# Single-residue edits to a nanobody against a Clostridium Nif11 domain-containing protein

The target was a Nif11 domain-containing protein from Clostridium, modelled with this sequence: MSTELSTIEKEIKTKELFLNIFQEKGVSIEELKEAICQSYIDEGFDCKTFDDIPIEEMQTAILDCYEAGGLSFKNMDEVFAHDFDEED

The starting nanobody, numbered sequentially rather than by an antibody scheme, was: EVQLVESGGGVVQPGGSLRLSCAASGFDVEDYTMSWVRQAPGKGPEWVSSIGGRLGVKLYADSVKGRFTISRDNSKNTLYLQMNSLRPEDTALYYCARDENGPRRNKYEVSSQGTLVTVSS

Predicted complex (target, then binder):
């Protein structure tokens, strides 16, 4: 059977991966979300909460982060197969 | 060749300020999470601050929040740490480090030699 993730499951995993790019020991998830949102505000975007950030921006950041580290993925489905959904 | 060269350390009195610089070569600081780490005499390494990704997300350890400011100048490929209201417990060897890219960040791949900061009356 396919292990196809629902749209909502993909969104949740995308947010988790995006947060993990920046996560540091000793920084709460709430602090991290505030810092990310502040960075968007500094760039001139209207960001009041973490959830205001378009999912496409998170996807781009994730793919770019892997690319800089030497792993080229064409889309988030390839990332999910690699990092989150390895039960196949 | 990937290198990180830091500067700006020295001796300062409590309440004083210092600005550390870390010049990078062989890679673009904009593409990575960059960190300042310090090691006090007789202690293990302590993460101080990070600036991450092209977005430049800034994070700080609780012990330095409100006193230290991390920044970078991508055109100069340089990382900075502005250290204000310094205390004797901030005395340490400070070095900059490039973190491994990816959602499973586990280690620093490259680090500088370190610059000594001494806060003493």
């Amino acid at each position: 059977m396919s292990t196809e993730l629902s749209t909502i499951e993909k969104e949740i995993k995308t947010k988790e991966l995006f947060l993990n790019i920046f996560q540091e020991k000793g920084v709460s998830i709430e602090e991290l979300k505030e810092a990310i949102c502040q960075s968007y505000i500094d760039e001139g975007f209207d960001c009041k909460t973490f959830d205001d950030i378009p999912i496409e921006e998170m996807q781009t950041a994730i793919l770019d982060c892997y690319e800089a580290g030497g792993l080229s993925f064409k889309n988030m489905d390839e990332v999910f197969a690699h990092d989150f959904d390895e039960e196949d | 060749e990937v290198q990180l060269v830091e500067s700006g350390g020295g001796v300062v009195q409590p309440g004083g300020s210092l600005r550390l610089s870390c010049a990078a070569s062989g890679f673009d600081v904009e593409d990575y999470t960059m960190s300042w780490v310090r090691q006090a005499p007789g202690k293990g390494p302590e993460w101080v601050s990070s600036i991450g990704g092209r977005l430049g997300v800034k994070l700080y350890a609780d012990s330095v929040k409100g006193r230290f400011t991390i920044s970078r100048d991508n055109s100069k490929n340089t990382l900075y740490l502005q250290m204000n209201s310094l205390r004797p417990e901030d005395t340490a060897l400070y070095y900059c480090a490039r973190d491994e890219n990816g959602p499973r960040r586990n280690k620093y791949e490259v680090s500088s030699q370190g610059t000594l900061v001494t806060v003493s009356s």

All structures and effects described here are computational predictions, untested by experiment.

## 1. Tyrosine in place of Gly52

The starting design served as the first reference. This mutant had tyrosine in place of Gly52, a residue in the nanobody's second binding loop (CDR2) that only grazed target Phe22. Predicted binding was weaker. The mutant could not be placed reliably on the target, but a large ring may have been hard to fit where glycine had no side chain.

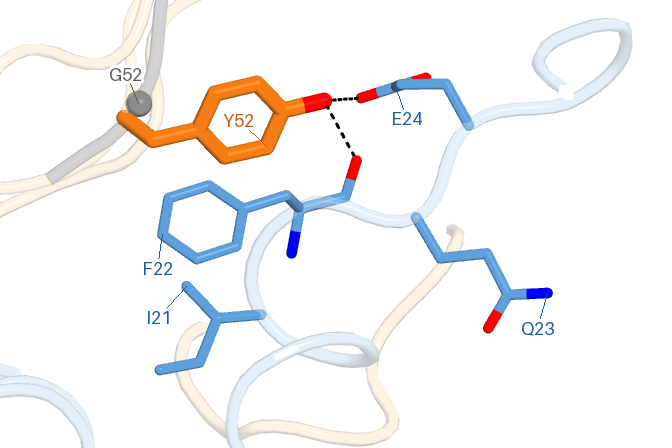
Tyrosine in place of Gly52 near target Ile21 to Glu24, with the old residue in gray, the new one in orange and the target's residues in blue. The close-ups each come from a single predicted structure, whose polar contacts are dashed; a bond that most other predictions lack is treated as absent in the text.

## 2. Threonine in place of Arg54

Arg54, also in CDR2, made only marginal contact with target Asp64. Threonine in its place was predicted to destabilize the complex greatly. No dependable binding geometry emerged. Because the target is acidic, arginine's positive charge may have contributed more than its light contact suggested.

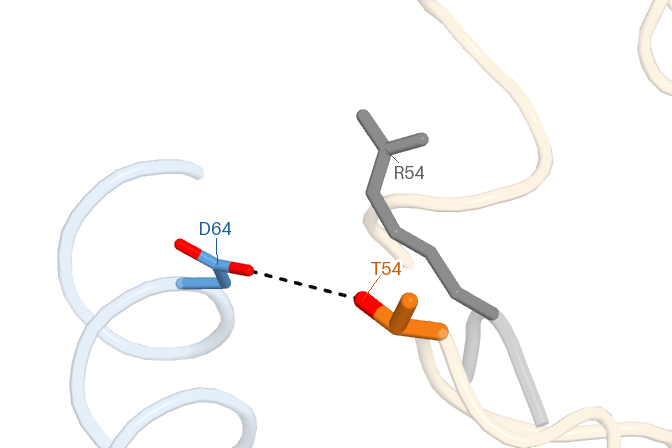
Threonine in place of Arg54, shown with target Asp64.

## 3. Aspartate in place of Leu55

This edit put aspartate in place of CDR2 residue Leu55, which rested against Ser39 and Tyr40 on a target helix. Predicted binding became much weaker, and the mutant's position on the target was uncertain. The likely cost was trading a nonpolar contact for a negative charge facing an acidic protein.

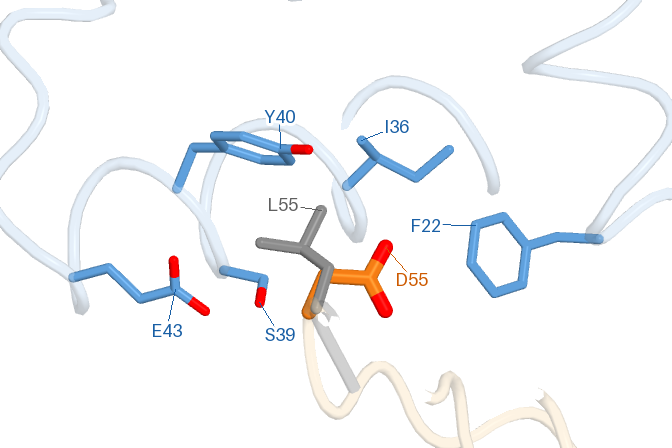
Aspartate in place of Leu55, with target Phe22, Ile36, Ser39, Tyr40 and Glu43.

## 4. Histidine in place of Lys58

At the end of CDR2, Lys58 brushed target Ala35 and Ser39. With histidine in its place, predicted binding was far weaker. The complex had no well-defined arrangement, and lysine's faint contacts did not explain so large a loss. Histidine is mostly uncharged at neutral pH, so reduced electrostatic attraction was one possibility.

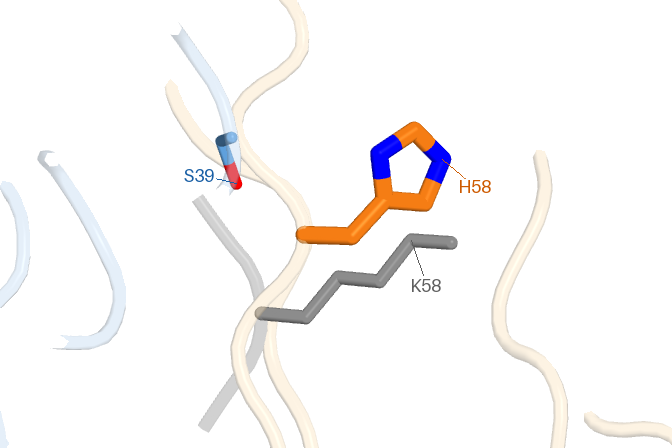
Histidine in place of Lys58, shown with target Ser39.

## 5. Tyrosine in place of Arg105

In the third binding loop (CDR3), tyrosine was put in place of Arg105, which lightly touched target Asn20, Ile21 and Gln23. The edit was predicted to destabilize the complex. New contacts could not be assigned with confidence. Arginine's charge and flexible reach may have suited this area, beside target Glu24, better than a rigid, neutral ring.

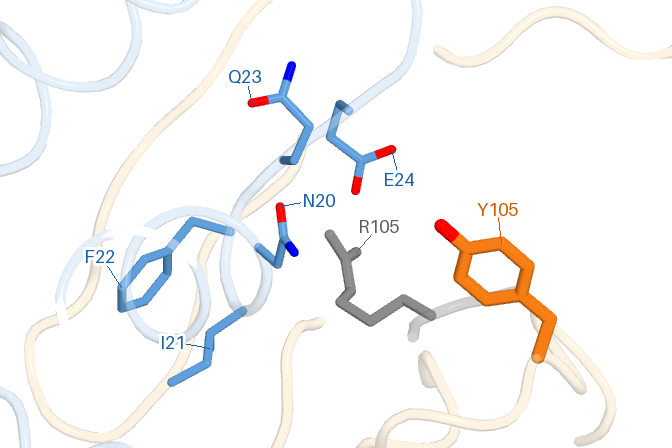
Tyrosine in place of Arg105, overlaid on the reference pose, with target Asn20 to Glu24.

## 6. Tyrosine in place of Val57

Val57 of CDR2 sat against a hydrophobic patch formed by target Phe22, Ala35 and Ile36. The mutant with tyrosine in its place had much weaker predicted binding and no reliable docked structure. The patch probably fitted the compact valine closely, leaving little room for a longer side chain.

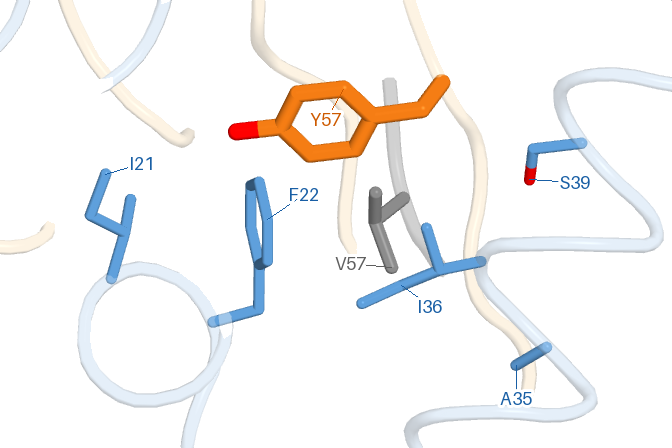
Tyrosine in place of Val57, with target Ile21, Phe22, Ala35, Ile36 and Ser39.

## 7. Threonine in place of Leu55

Threonine was tried in place of Leu55, the nanobody residue lying against target Ser39 and Tyr40. Severe destabilization of the complex was predicted, and the binding mode was unresolved. Like aspartate, threonine is smaller and more polar than leucine, which suggested that this position needed hydrophobic bulk and that avoiding a negative charge was not enough.

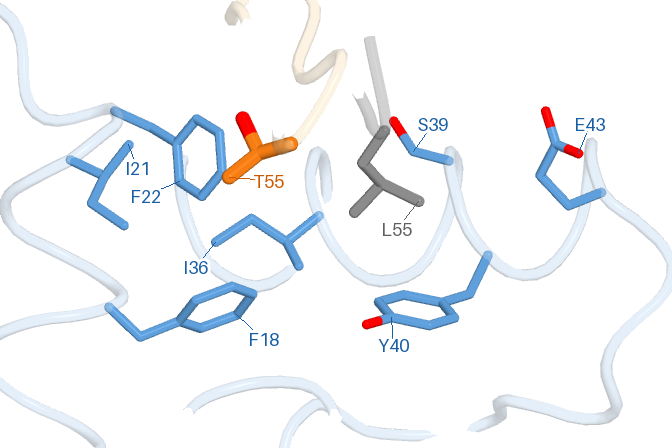
Threonine in place of Leu55, overlaid on the reference pose, with target residues including Phe22, Ser39, Tyr40 and Glu43.

## 8. Tryptophan in place of Asn101

This mutant carried tryptophan in place of Asn101, a CDR3 residue in contact with target Cys65. Its predicted binding was weaker than that of the reference. The model gave no trustworthy placement, though the bulky indole may have been too large for a site so close to the target helix.

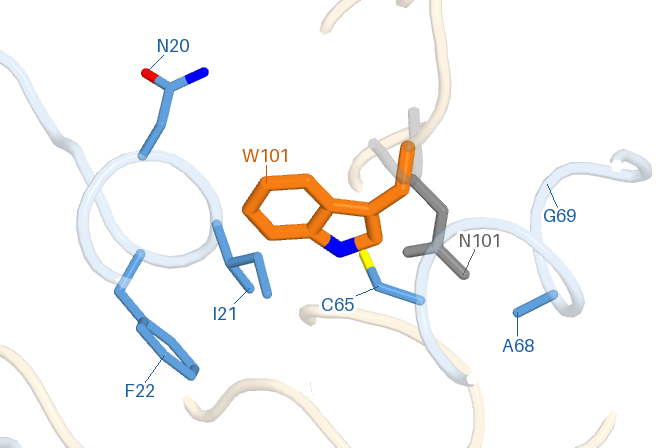
Tryptophan in place of Asn101, with target residues including Ile21, Cys65, Ala68 and Gly69.

## 9. Isoleucine in place of Leu55

Isoleucine in place of Leu55 altered the branching of the side chain that met target Ser39 and Tyr40. Predicted binding was stronger, and this mutant became the reference. Ile55 lay against target Tyr40 and Glu43. It retained the hydrophobic bulk that aspartate and threonine lacked, and its shape probably matched this face of the helix better than leucine's.

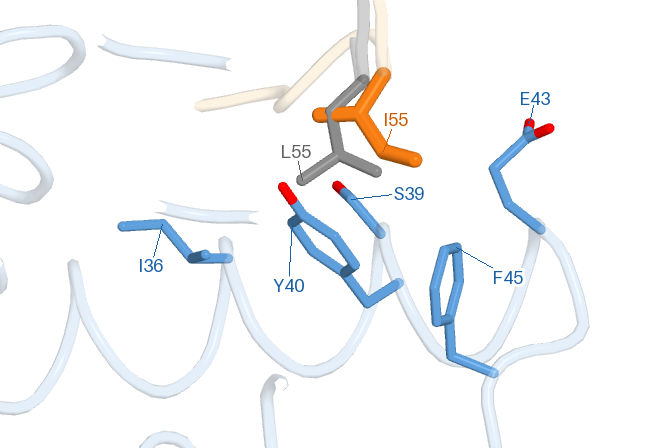
Isoleucine in place of Leu55, with target Ile36, Ser39, Tyr40, Glu43 and Phe45.

## 10. Leucine in place of Val57

The reference, now carrying Ile55, received leucine in place of Val57, which contacted target Phe22, Ala35 and Ile36. This was predicted to destabilize the complex severely, and no convincing pose was found. Together with the tyrosine result, this implied that hydrophobicity alone was insufficient and that the patch favored valine's short, branched shape.

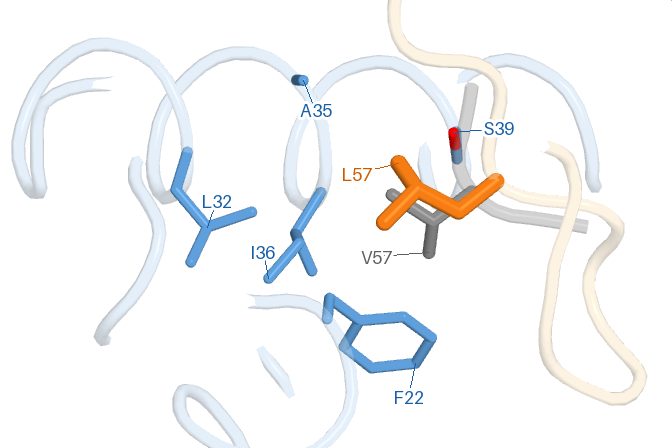
Leucine in place of Val57, with target Phe22, Leu32, Ala35, Ile36 and Ser39.

## 11. Phenylalanine in place of Asp99

Asp99 of CDR3 lay close to another negative charge, target Glu24. Phenylalanine in its place gave weaker predicted binding. The ring only skimmed target Ile21 and Gln23, while nanobody Leu59 exchanged its contact with target Glu24 for one with Phe22. Any relief of charge repulsion was apparently outweighed, perhaps by a poorly buried ring or by the shifted packing.

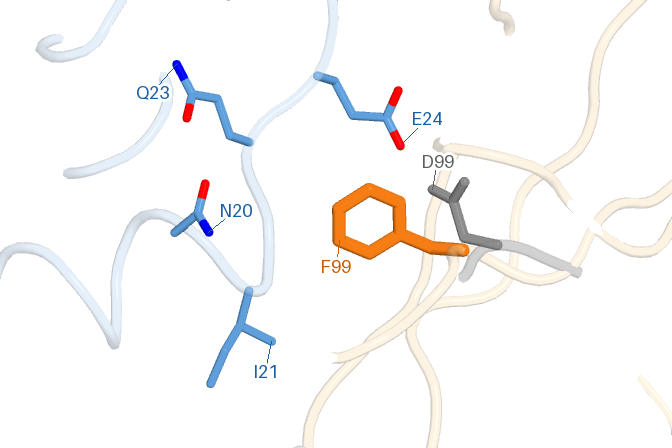
Phenylalanine in place of Asp99, with target Asn20, Ile21, Gln23 and Glu24.

## 12. Asparagine in place of Gly52

Asparagine was introduced in place of Gly52, which scarcely reached target Phe22. The edit was predicted to destabilize the complex, even though Asn52 formed a hydrogen bond to the backbone of target Ile21 and leaned on Phe22. These added contacts did not account for the outcome. Since tyrosine had also been unfavorable, the loop may have depended on glycine's small size or backbone freedom.

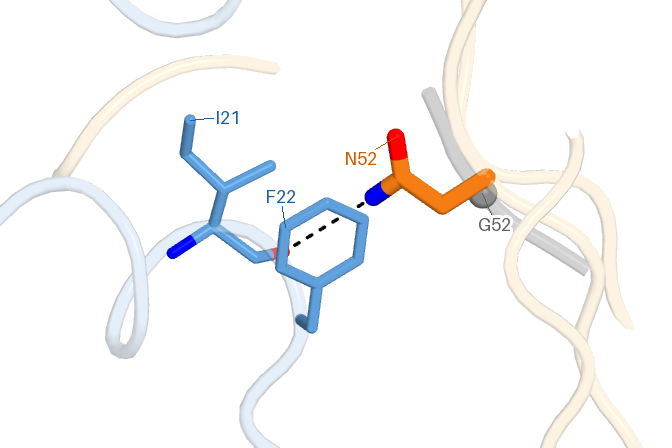
Asparagine in place of Gly52, shown with target Ile21 and Phe22.

## 13. Arginine in place of Glu100

Arginine in place of Glu100 reversed the charge of a CDR3 residue that had no consistent contact with the target. The edit was predicted to stabilize the complex and joined Ile55 in the reference. Arg100 made only glancing contact with Glu87 and Asp88 in the target's acidic tail, and nanobody Pro103 lost its contacts with target Leu17 and Ile21. The gain therefore probably came from turning long-range repulsion into attraction rather than from closer packing.

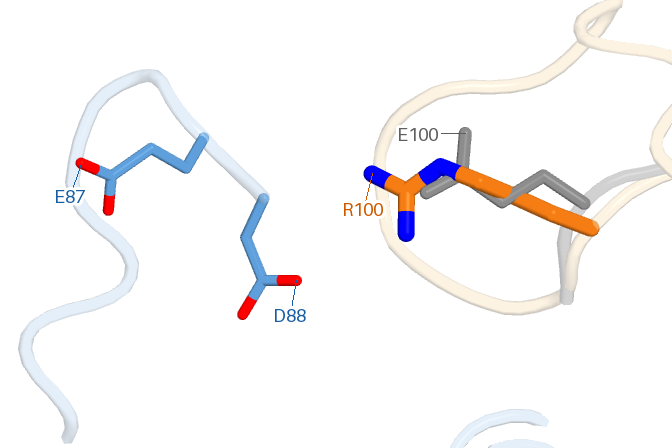
Arginine in place of Glu100, shown with target Glu87 and Asp88.

## 14. Arginine in place of Gly53

Gly53 of CDR2 had only a faint contact with target Phe22. With arginine in its place, predicted binding was stronger, so the reference now carried Arg53, Ile55 and Arg100.

Arg53 formed a salt bridge with target Asp64, the most plausible source of the gain, although other contacts also moved. Nanobody Ile55 reached target Phe22, Leu59 reached target Val27, and Asn101 shifted from target Cys65 to Ala68. Nanobody Tyr32 lost both its packing against Ala68 and its hydrogen bond to that residue's backbone.

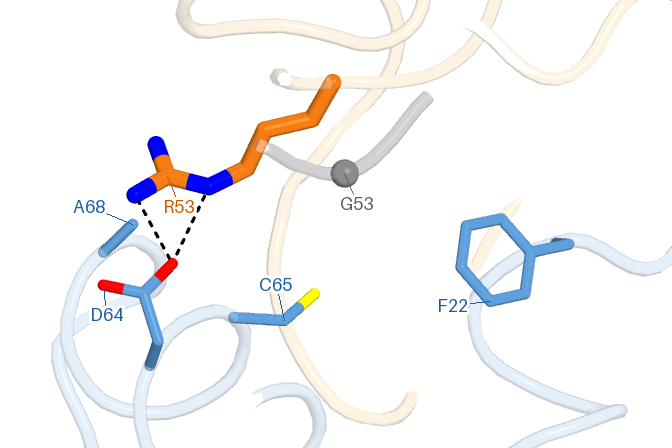
Arginine in place of Gly53, with target Phe22, Asp64, Cys65 and Ala68.

## 15. Arginine in place of Asn101

This mutant had arginine in place of Asn101, which now rested on target Ala68. Predicted binding was much weaker. Arg101 kept that contact and added a hydrogen bond to the Ala68 backbone, while nanobody Arg100 gained a hydrogen bond to the backbone of target Gln23 and a salt bridge with target Glu24. However, nanobody Pro103 came away from target Leu71 and Phe84. The new polar contacts may not have repaid this hydrophobic loss, and, as with tryptophan, a large side chain seemed to suit the position poorly.

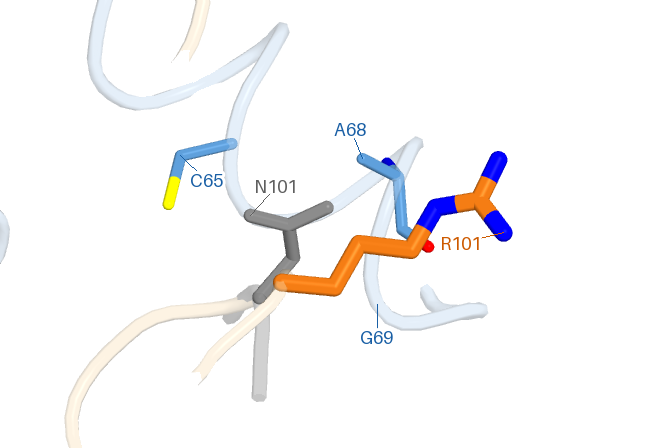
Arginine in place of Asn101, with target Cys65, Ala68 and Gly69.

## 16. Phenylalanine in place of Arg53

Phenylalanine was put in place of Arg53, a salt-bridge partner of target Asp64. The edit was predicted to destabilize the complex greatly. Phe53 lay against target Ile21, Asp64 and Cys65, and nanobody Asn101 regained contact with Cys65. Along with the salt bridge, the nanobody lost the contact of Ile55 with target Glu43 and the backbone-to-backbone hydrogen bond between Gly102 and target Cys65. This suggested that arginine had helped through its charge rather than simply by filling space.

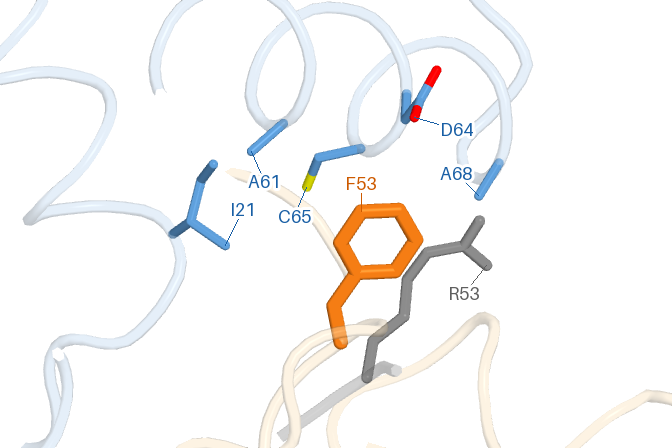
Phenylalanine in place of Arg53, with target Ile21, Ala61, Asp64, Cys65 and Ala68.

## The best design and what the predictions favored

The best design was mutant 14, with arginine in place of Gly53, isoleucine in place of Leu55 and arginine in place of Glu100. Its predicted binding was far stronger than that of the starting nanobody, and its interface was modelled with confidence.

Its sequence was: EVQLVESGGGVVQPGGSLRLSCAASGFDVEDYTMSWVRQAPGKGPEWVSSIGRRIGVKLYADSVKGRFTISRDNSKNTLYLQMNSLRPEDTALYYCARDRNGPRRNKYEVSSQGTLVTVSS

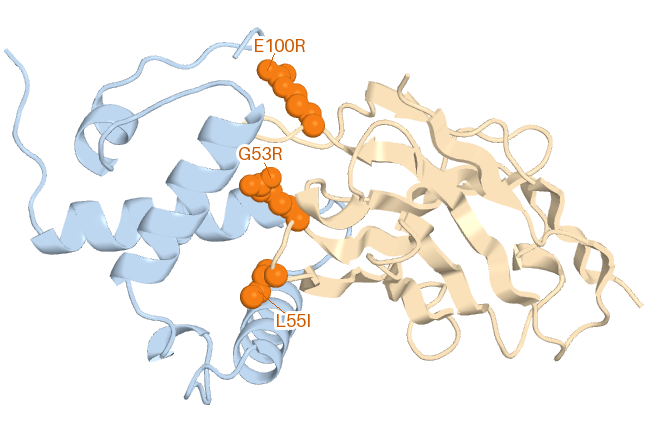
The whole final complex, with the target in pale blue, the nanobody in pale orange and the edited side chains Arg53, Ile55 and Arg100 as orange spheres.

The predictions favored closely fitted nonpolar side chains on the nanobody. Ile55 covered target Phe22, Ser39, Tyr40 and Glu43, and Val57 met target Phe22, Ala35 and Ile36. Nanobody Trp47 and Leu59 extended this surface over target Glu24 and Val27, while Pro103 lay against target Tyr66, Leu71 and Phe84.

Around these contacts, the predictions favored positive charges facing the target's acidic residues. Salt bridges joined Arg53 and Arg54 to target Asp64, Lys65 to target Glu31, and Arg105 to target Glu24. Lysine at 58 and arginine at 100 were also preferred, despite little direct contact. Nanobody Ser50 hydrogen-bonded to target Glu24, and Gly102, Arg104 and Arg105 did so to the target's backbone.

The predictions argued against replacing nanobody Gly52, placing small polar residues at 55, enlarging the side chains at 57 or 101, and removing the positive charges at 53, 54, 58 or 105. A more positive net charge was not sufficient in itself, since phenylalanine at 99 and arginine at 101 both weakened predicted binding. Added charge was favored only at positions that could accommodate the new side chain.